Target, a cupin type-2 domain-containing protein: MSDVQTETLADLSGEPHATVFADGPRTVRLSLAAGESLPEHDHPGVDVLLVGLGGHLTVELDGEPHDLRDGDVLRVAGEHRIEPRAREDSTALVVLAPREGDDA

Starting antibody Fv: VH: QVQLVQSGAEVKKPGASVKVSCKASGYTFTDYAINWVRQAPGQGLEWMGEIILWLGITYYDEKFQGRVTMTRDTSISTAYMELSRLRSDDTAVYYCARGPELFPLTLDYWGQGTTVTVSS VL: DIQMTQSPSFLSASVGDRVTITCRASQSISSFLAWYQQKPEKAPKRLIYKTSSLDSGVPSRFSGSGSGTEFTLTISSLQPEDFATYYCQQAHRNKYTFGQGTKLEIK

Predicted complex (target, then binder):
Amino acid sequence: MSDVQTETLADLSGEPHATVFADGPRTVRLSLAAGESLPEHDHPGVDVLLVGLGGHLTVELDGEPHDLRDGDVLRVAGEHRIEPRAREDSTALVVLAPREGDDA
Amino acid sequence: QVQLVQSGAEVKKPGASVKVSCKASGYTFTDYAINWVRQAPGQGLEWMGEIILWLGITYYDEKFQGRVTMTRDTSISTAYMELSRLRSDDTAVYYCARGPELFPLTLDYWGQGTTVTVSS
Amino acid sequence: DIQMTQSPSFLSASVGDRVTITCRASQSISSFLAWYQQKPEKAPKRLIYKTSSLDSGVPSRFSGSGSGTEFTLTISSLQPEDFATYYCQQAHRNKYTFGQGTKLEIK
Repeated sequence: MSDVQTETLADLSGEPHATVFADGPRTVRLSLAAGESLPEHDHPGVDVLLVGLGGHLTVELDGEPHDLRDGDVLRVAGEHRIEPRAREDSTALVVLAPREGDDA
Repeated sequence: QVQLVQSGAEVKKPGASVKVSCKASGYTFTDYAINWVRQAPGQGLEWMGEIILWLGITYYDEKFQGRVTMTRDTSISTAYMELSRLRSDDTAVYYCARGPELFPLTLDYWGQGTTVTVSS
Repeated sequence: DIQMTQSPSFLSASVGDRVTITCRASQSISSFLAWYQQKPEKAPKRLIYKTSSLDSGVPSRFSGSGSGTEFTLTISSLQPEDFATYYCQQAHRNKYTFGQGTKLEIK
């Protein structure tokens, strides 16, 4: 029972991000309105997986643009600088996977 | 209700270290980051650094690199900031403030502040 | 590093006045700019996030606007309790940067 968690993304509150799962692995819903961007940042020690759920994000990785639309999946080492920019109202799932840890 | 409660005032001599605590309640501690911001008497706000609480990853402003250490104890929802080799111009109020964990944006909740006085 | 410069540094105004505080970034920044109010001997309190979004409980006389390098905080009808110092803030490359502050005195 405690090994199974479910969440409905539309029911979560929080912008630009809402926690979906705190660990195993850490999972966050990202929501940006058209024209919004996040400040450039990184996530050392993890791999970052982004799954497009709607709209159109341009994810700049060390300044290089990568498009993320519904159904697209992007994975990058967290040491790269990441700057998401919404071309339209956009939603993505973000998963932060630690490299050295197994979930217990 | 989100609350950040800091340890009490400290008086230190030059060359000493100070460690300030920040206890969080009212939310899931590791879903966020804790930032440390100081304010010298009559001066503006000066960001010192951030700790991402679920992994303990830290970012320090270069002014404090080598003198500051930010840590946390997730079992008691408490963040710590330690500043070493204190000088008189480190006299300030030190605040902890909550920020988003995934990327830095803004600081929504602040602790009450801890006055650190460094005098000979 | 991105520098944030507020103007004016000091402002004196009367109750009922419209007051505007400007924050200028040294280069273009995201819309995630915040404004904080700090009263004497108190912690800062966030008023506005994301340029124009009011935090819960903030009176509607406060508003924010701007984009790129220039942002403003406006108080449409100044009240006695608005005496405070105001700070803008942005973040870039995992670093938070504050403006130097604007001290608002009420007559």

Binder residues carry HC or LC for the heavy or light chain, numbered sequentially along each, and residues without a chain label belong to the target. The site combined strand residues, including H17, R26, V28 and L96, with P16 and a loop running from E36 to P44. The heavy chain covered the strands and reached onto that loop, while the light chain lay mostly along the loop itself. All structures and outcomes here were computed rather than measured, with each change in binding reflecting how a model judged the predicted interface.

The first variant combined HC L55N and HC E101D. HC L55, in CDR-H2, had only grazed P44 and V46, while HC E101, in CDR-H3, lay against R26 and formed a salt bridge with it. The pair made the Fv a more potent binder in the prediction, and this became the reference, the best design so far. HC N55 had no steady contact, and HC D101 kept the bridge without the packing. The shorter acid may have held R26 in a better geometry, but this comparison could not separate the swaps.

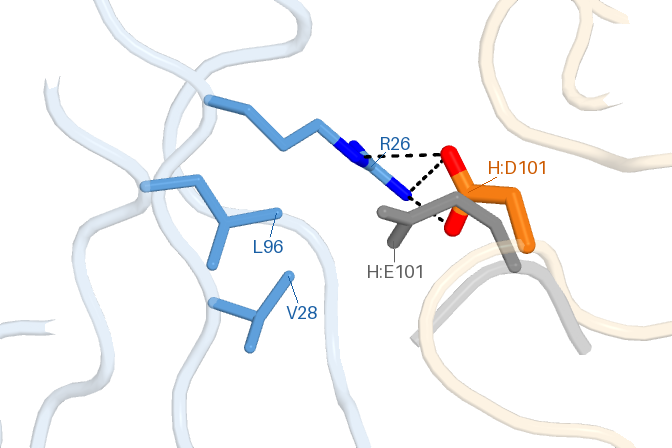
HC E101D beside R26, V28 and L96, with the old side chain gray, the new one orange and target residues blue. Throughout, dashed lines are the polar contacts of just the one model drawn; the text follows the consensus of the predictions, so the two can differ.

LC F32Y added a hydroxyl to a CDR-L1 ring that rested on P16 and L38. This variant was predicted to bind about as tightly as the reference and was not kept. The tyrosine retained both contacts, reached P39 and hydrogen-bonded to E36. That bond may only have repaid the cost of stripping water from the two groups.

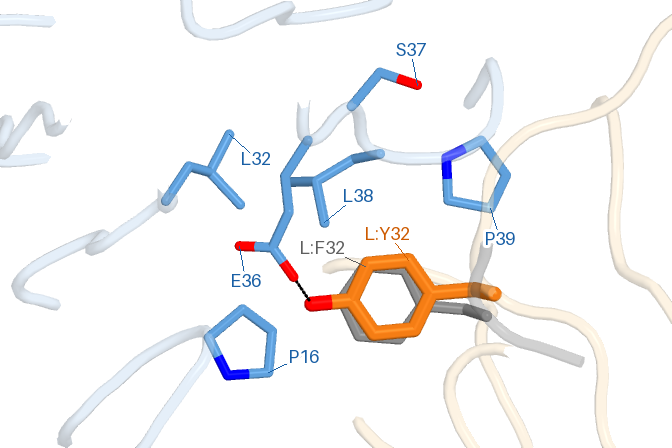
LC F32Y with target residues P16, E36, L38 and P39.

LC K50N replaced the CDR-L2 lysine that leaned on E36 and paired with its charge. Of the two designs, the better predicted binder was the reference. The asparagine found a hydrogen bond to the E15 backbone, while HC D31 and HC W54 lost their hold on R26. A short, neutral amide was probably a poor substitute for a positive charge facing E36.

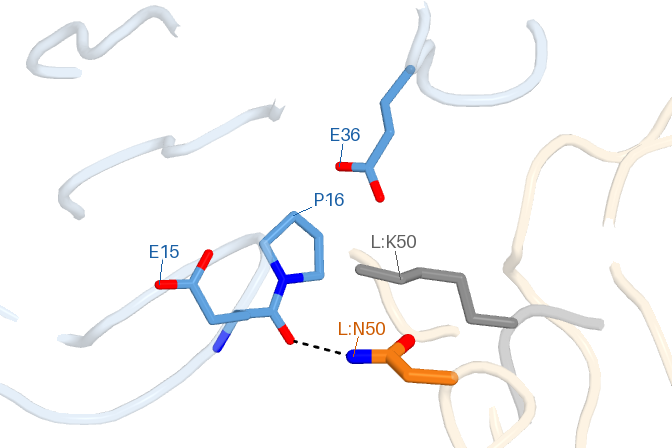
LC K50N with E15, P16 and E36.

HC W54L exchanged the CDR-H2 tryptophan lying against R26 and L96. With this swap the modelled complex weakened, so the tryptophan stayed. Leucine made no lasting contact, and HC D31 lost its bonds to R26. The broad indole likely offered reach and a flat face for the arginine, which leucine could not match despite being hydrophobic.

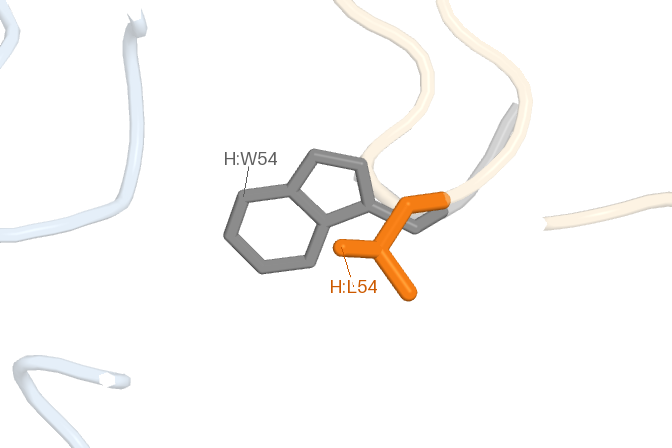
HC W54L, with the old binder laid onto the new pose and no target residue near enough to draw.

HC D101E lengthened the acid bridging to R26 by one methylene, leaving HC N55 in place. It rendered the binder far less potent in the prediction and was dropped. The model could not place the complex confidently, so there were no new contacts to interpret. The result supported aspartate in this background, although the starting design, with HC L55, had accommodated glutamate.

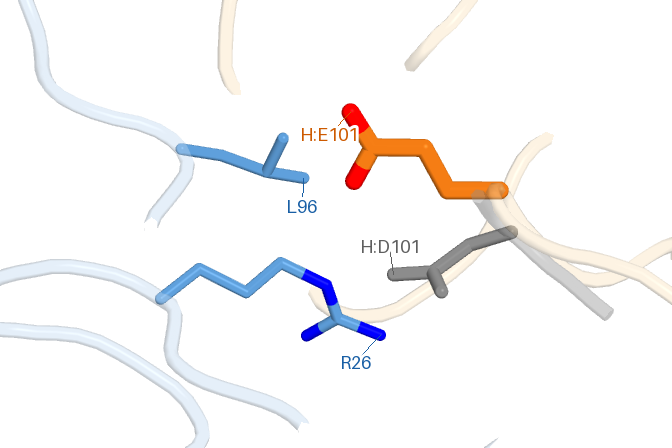
HC D101E with R26 and L96.

HC I57F came together with LC F32E. HC I57, in CDR-H2, had only brushed P44, and LC F32 sat on P16 and L38. Predicted binding was about as tight as for the reference, and neither swap was kept. HC F57 settled against P44, while LC E32 touched L38 and P39 but not P16. Both swaps could have been neutral, or a gain at one could have offset a loss at the other.

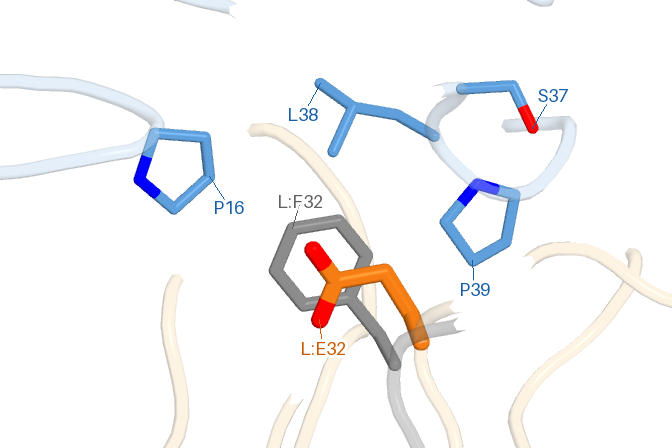
LC F32E with P16, S37, L38 and P39.

HC L105F enlarged a CDR-H3 leucine in contact with P16 and P39. Neither design emerged as the better predicted binder, so the reference stood. The phenylalanine merely skimmed P39, but HC F103 and LC F32 both picked up that proline, which may have compensated.

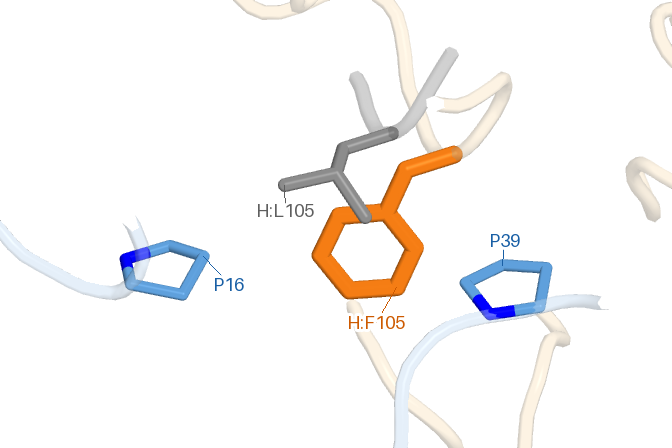
HC L105F with P16 and P39.

HC L102G was paired with LC F32I. HC L102, in CDR-H3, had nestled among R26, V28, H43 and L96, with a hydrogen bond from its backbone to H43, while LC F32 covered P16 and L38. Together the swaps weakened the computed complex and were discarded. Glycine made only glancing contact with H41, D42 and H43, and LC I32 touched P39. Emptying the space beside V28 and loosening the loop was a plausible cause, though the light-chain swap may have contributed.

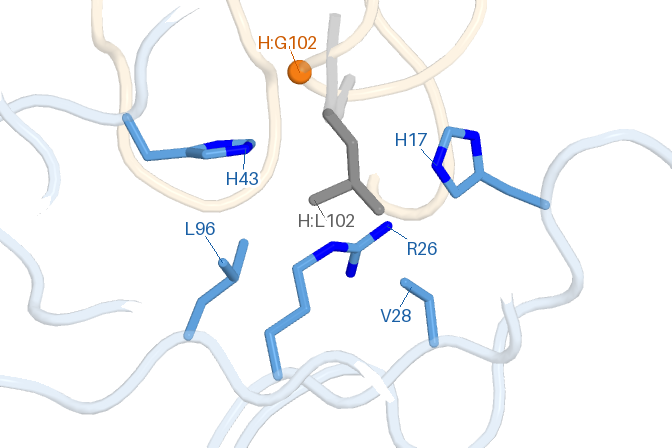
HC L102G with H17, R26, V28, H43 and L96.

HC I57Y changed only the isoleucine at the fringe of P44. It raised the binder's predicted potency and became the new reference. The tyrosine packed against P44, and HC D31 gained a hydrogen bond to T19, although some contact with P16 and L96 was lost. Aromatic faces suit proline rings, which probably helped. Phenylalanine had made the same contact, but alongside another swap, so the value of the hydroxyl remained unclear.

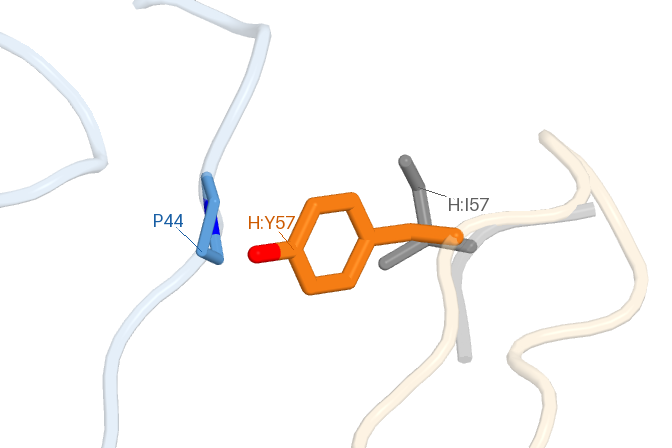
HC I57Y with P44.

HC L102V shortened the leucine that now touched H17, V28 and H43. This variant was predicted to bind more tightly than the reference and replaced it. Valine kept those partners and added R26 and L96, while HC F103 reached V28 and L30, and HC P104 met H41. A compact, branched side chain may have let the loop seat more closely while still filling space that glycine had left empty.

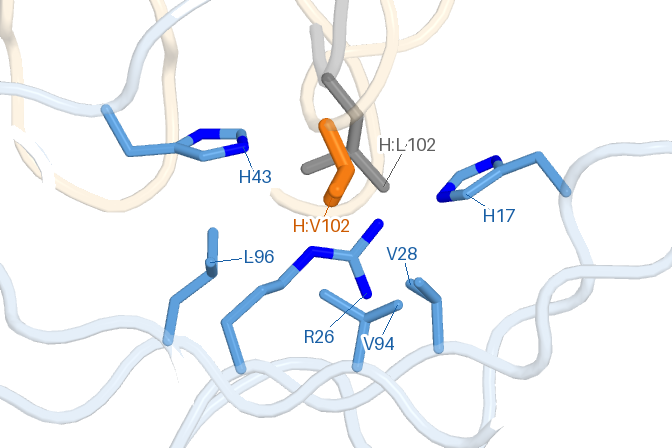
HC L102V with H17, R26, V28, H43, V94 and L96.

LC N94K altered a CDR-L3 asparagine that rested on H41 and hydrogen-bonded to the D42 backbone. Between variant and reference, the prediction favored the reference. The lysine found no stable partner, suggesting that this spot suited a short amide better than a long, flexible cation.

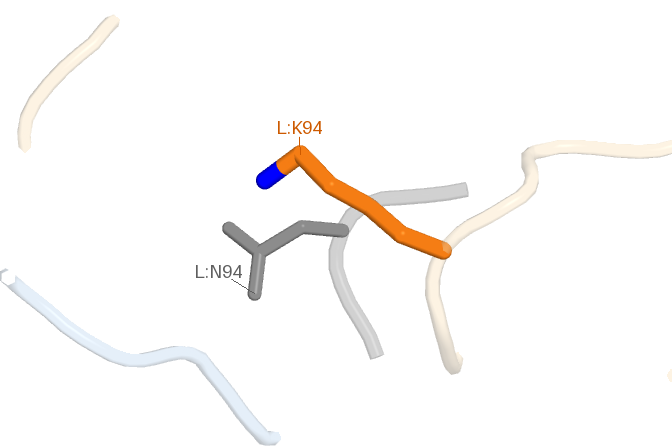
LC N94K, with the old binder overlaid on the new pose and no target residue close enough to show.

LC S30L put a larger, hydrophobic residue in place of the CDR-L1 serine next to P39. The swap weakened the modelled complex, and serine was retained. Leucine lay against S37 instead, and HC V102 and HC F103 lost some packing on the strands. The extra bulk may have nudged the Fv into a less favorable position.

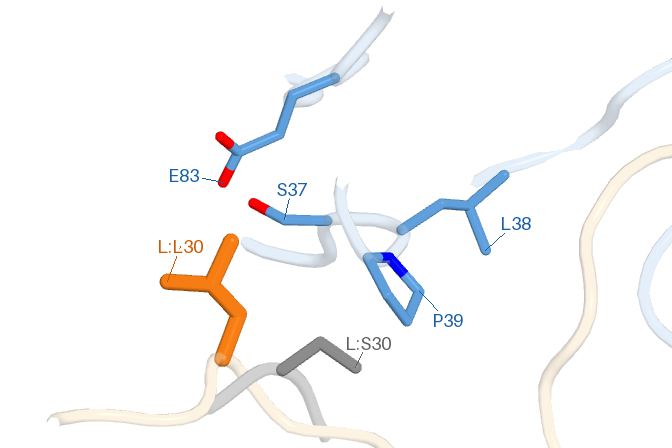
LC S30L with S37, L38, P39 and E83.

HC F103V trimmed the CDR-H3 ring that contacted H17, V28, L30, L38 and H41. It made the binder more potent in the model and was carried into the reference. Valine kept only H17, L38 and H41, and its neighbors also lost contacts, including those of HC V102 with R26 and L96. The contacts did not explain the gain, and relief of crowding was only a guess.

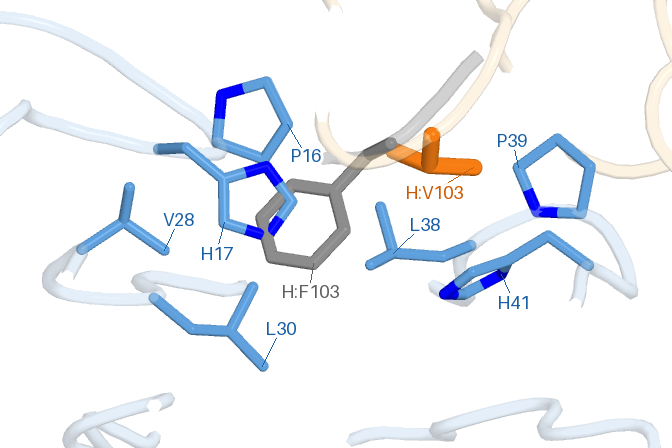
HC F103V with target residues H17, V28, L30, L38 and H41.

LC F32Y was tried again in this background, where the phenylalanine lay on P16 and L38. Computed binding was about as tight as for the reference, which stayed unchanged. Tyrosine made the same contacts, this time without a bond to E36, so its hydroxyl appeared to add little in either setting.

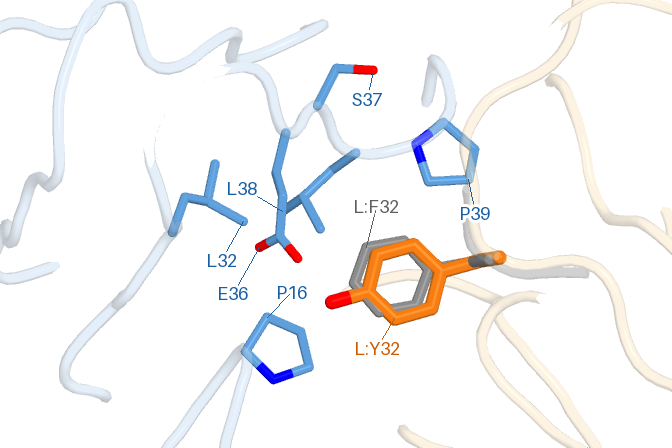
LC F32Y with target residues P16, L32, E36, S37, L38 and P39.

LC R93S and LC N94R changed adjacent CDR-L3 residues. LC R93 had held E40 through packing, a salt bridge and a backbone-to-backbone hydrogen bond, while lying against the like-charged R81. LC N94 had engaged H41 and the D42 backbone. Of the two designs, the reference was expected to bind better. LC R94 formed a salt bridge with D42, but LC S93 scarcely reached E40. The new bridge and the removal of a charge near R81 apparently did not repay the losses, though neither swap could be singled out.

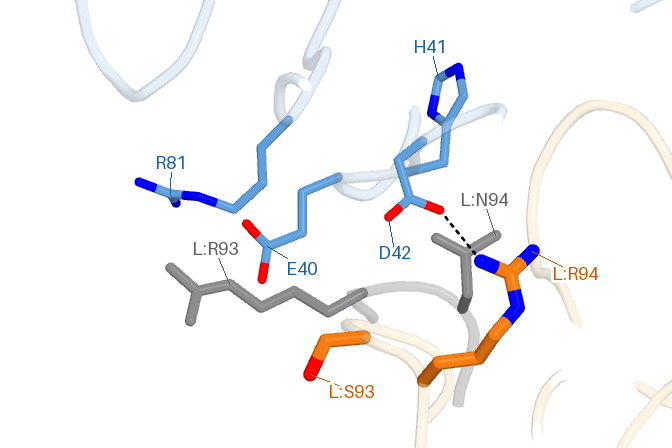
LC R93S and LC N94R with E40, H41, D42 and R81.

The best design overall carried HC L55N, HC I57Y, HC E101D, HC L102V and HC F103V, with the light chain unchanged. It was predicted to bind far better than the start, and its interface was modelled with confidence.

Its sequence: VH: QVQLVQSGAEVKKPGASVKVSCKASGYTFTDYAINWVRQAPGQGLEWMGEIILWNGYTYYDEKFQGRVTMTRDTSISTAYMELSRLRSDDTAVYYCARGPDVVPLTLDYWGQGTTVTVSS VL: DIQMTQSPSFLSASVGDRVTITCRASQSISSFLAWYQQKPEKAPKRLIYKTSSLDSGVPSRFSGSGSGTEFTLTISSLQPEDFATYYCQQAHRNKYTFGQGTKLEIK

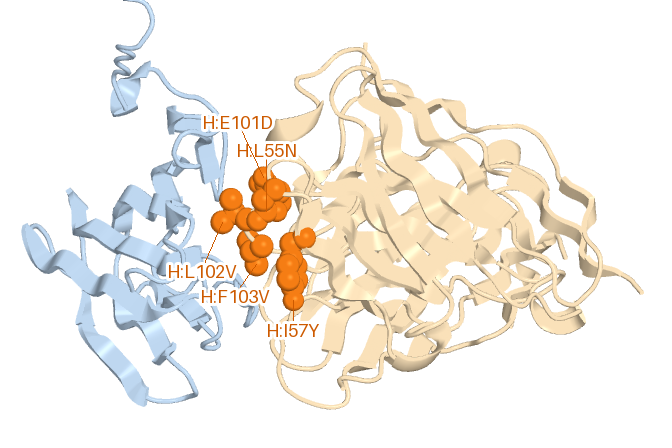
The whole final complex, with the target pale blue, the binder pale orange and side chains that differ from the start as orange spheres.

Taken together, the predictions favored a binder that surrounded R26 with aspartates at HC 31 and HC 101 and a tryptophan at HC 54. In the center they preferred compact hydrophobic residues, with valines at HC 102 and HC 103 covering H17, V28, L38 and H41. Tyrosine at HC 57 suited P44, beside the unvaried HC Y59, which bonded to D42. Along the target loop, they favored lysine at LC 50 for E36, a small serine at LC 30 by P39, and the LC R93 and LC N94 pair for E40 through D42.

Extra size at HC 105 or a hydroxyl at LC 32 brought no predicted benefit. The swaps to avoid, by these predictions, were leucine at HC 54 or LC 30, glutamate at HC 101 alongside HC N55, asparagine at LC 50 and lysine at LC 94. HC L102G and LC R93S also looked risky, though each was tested only as part of a pair.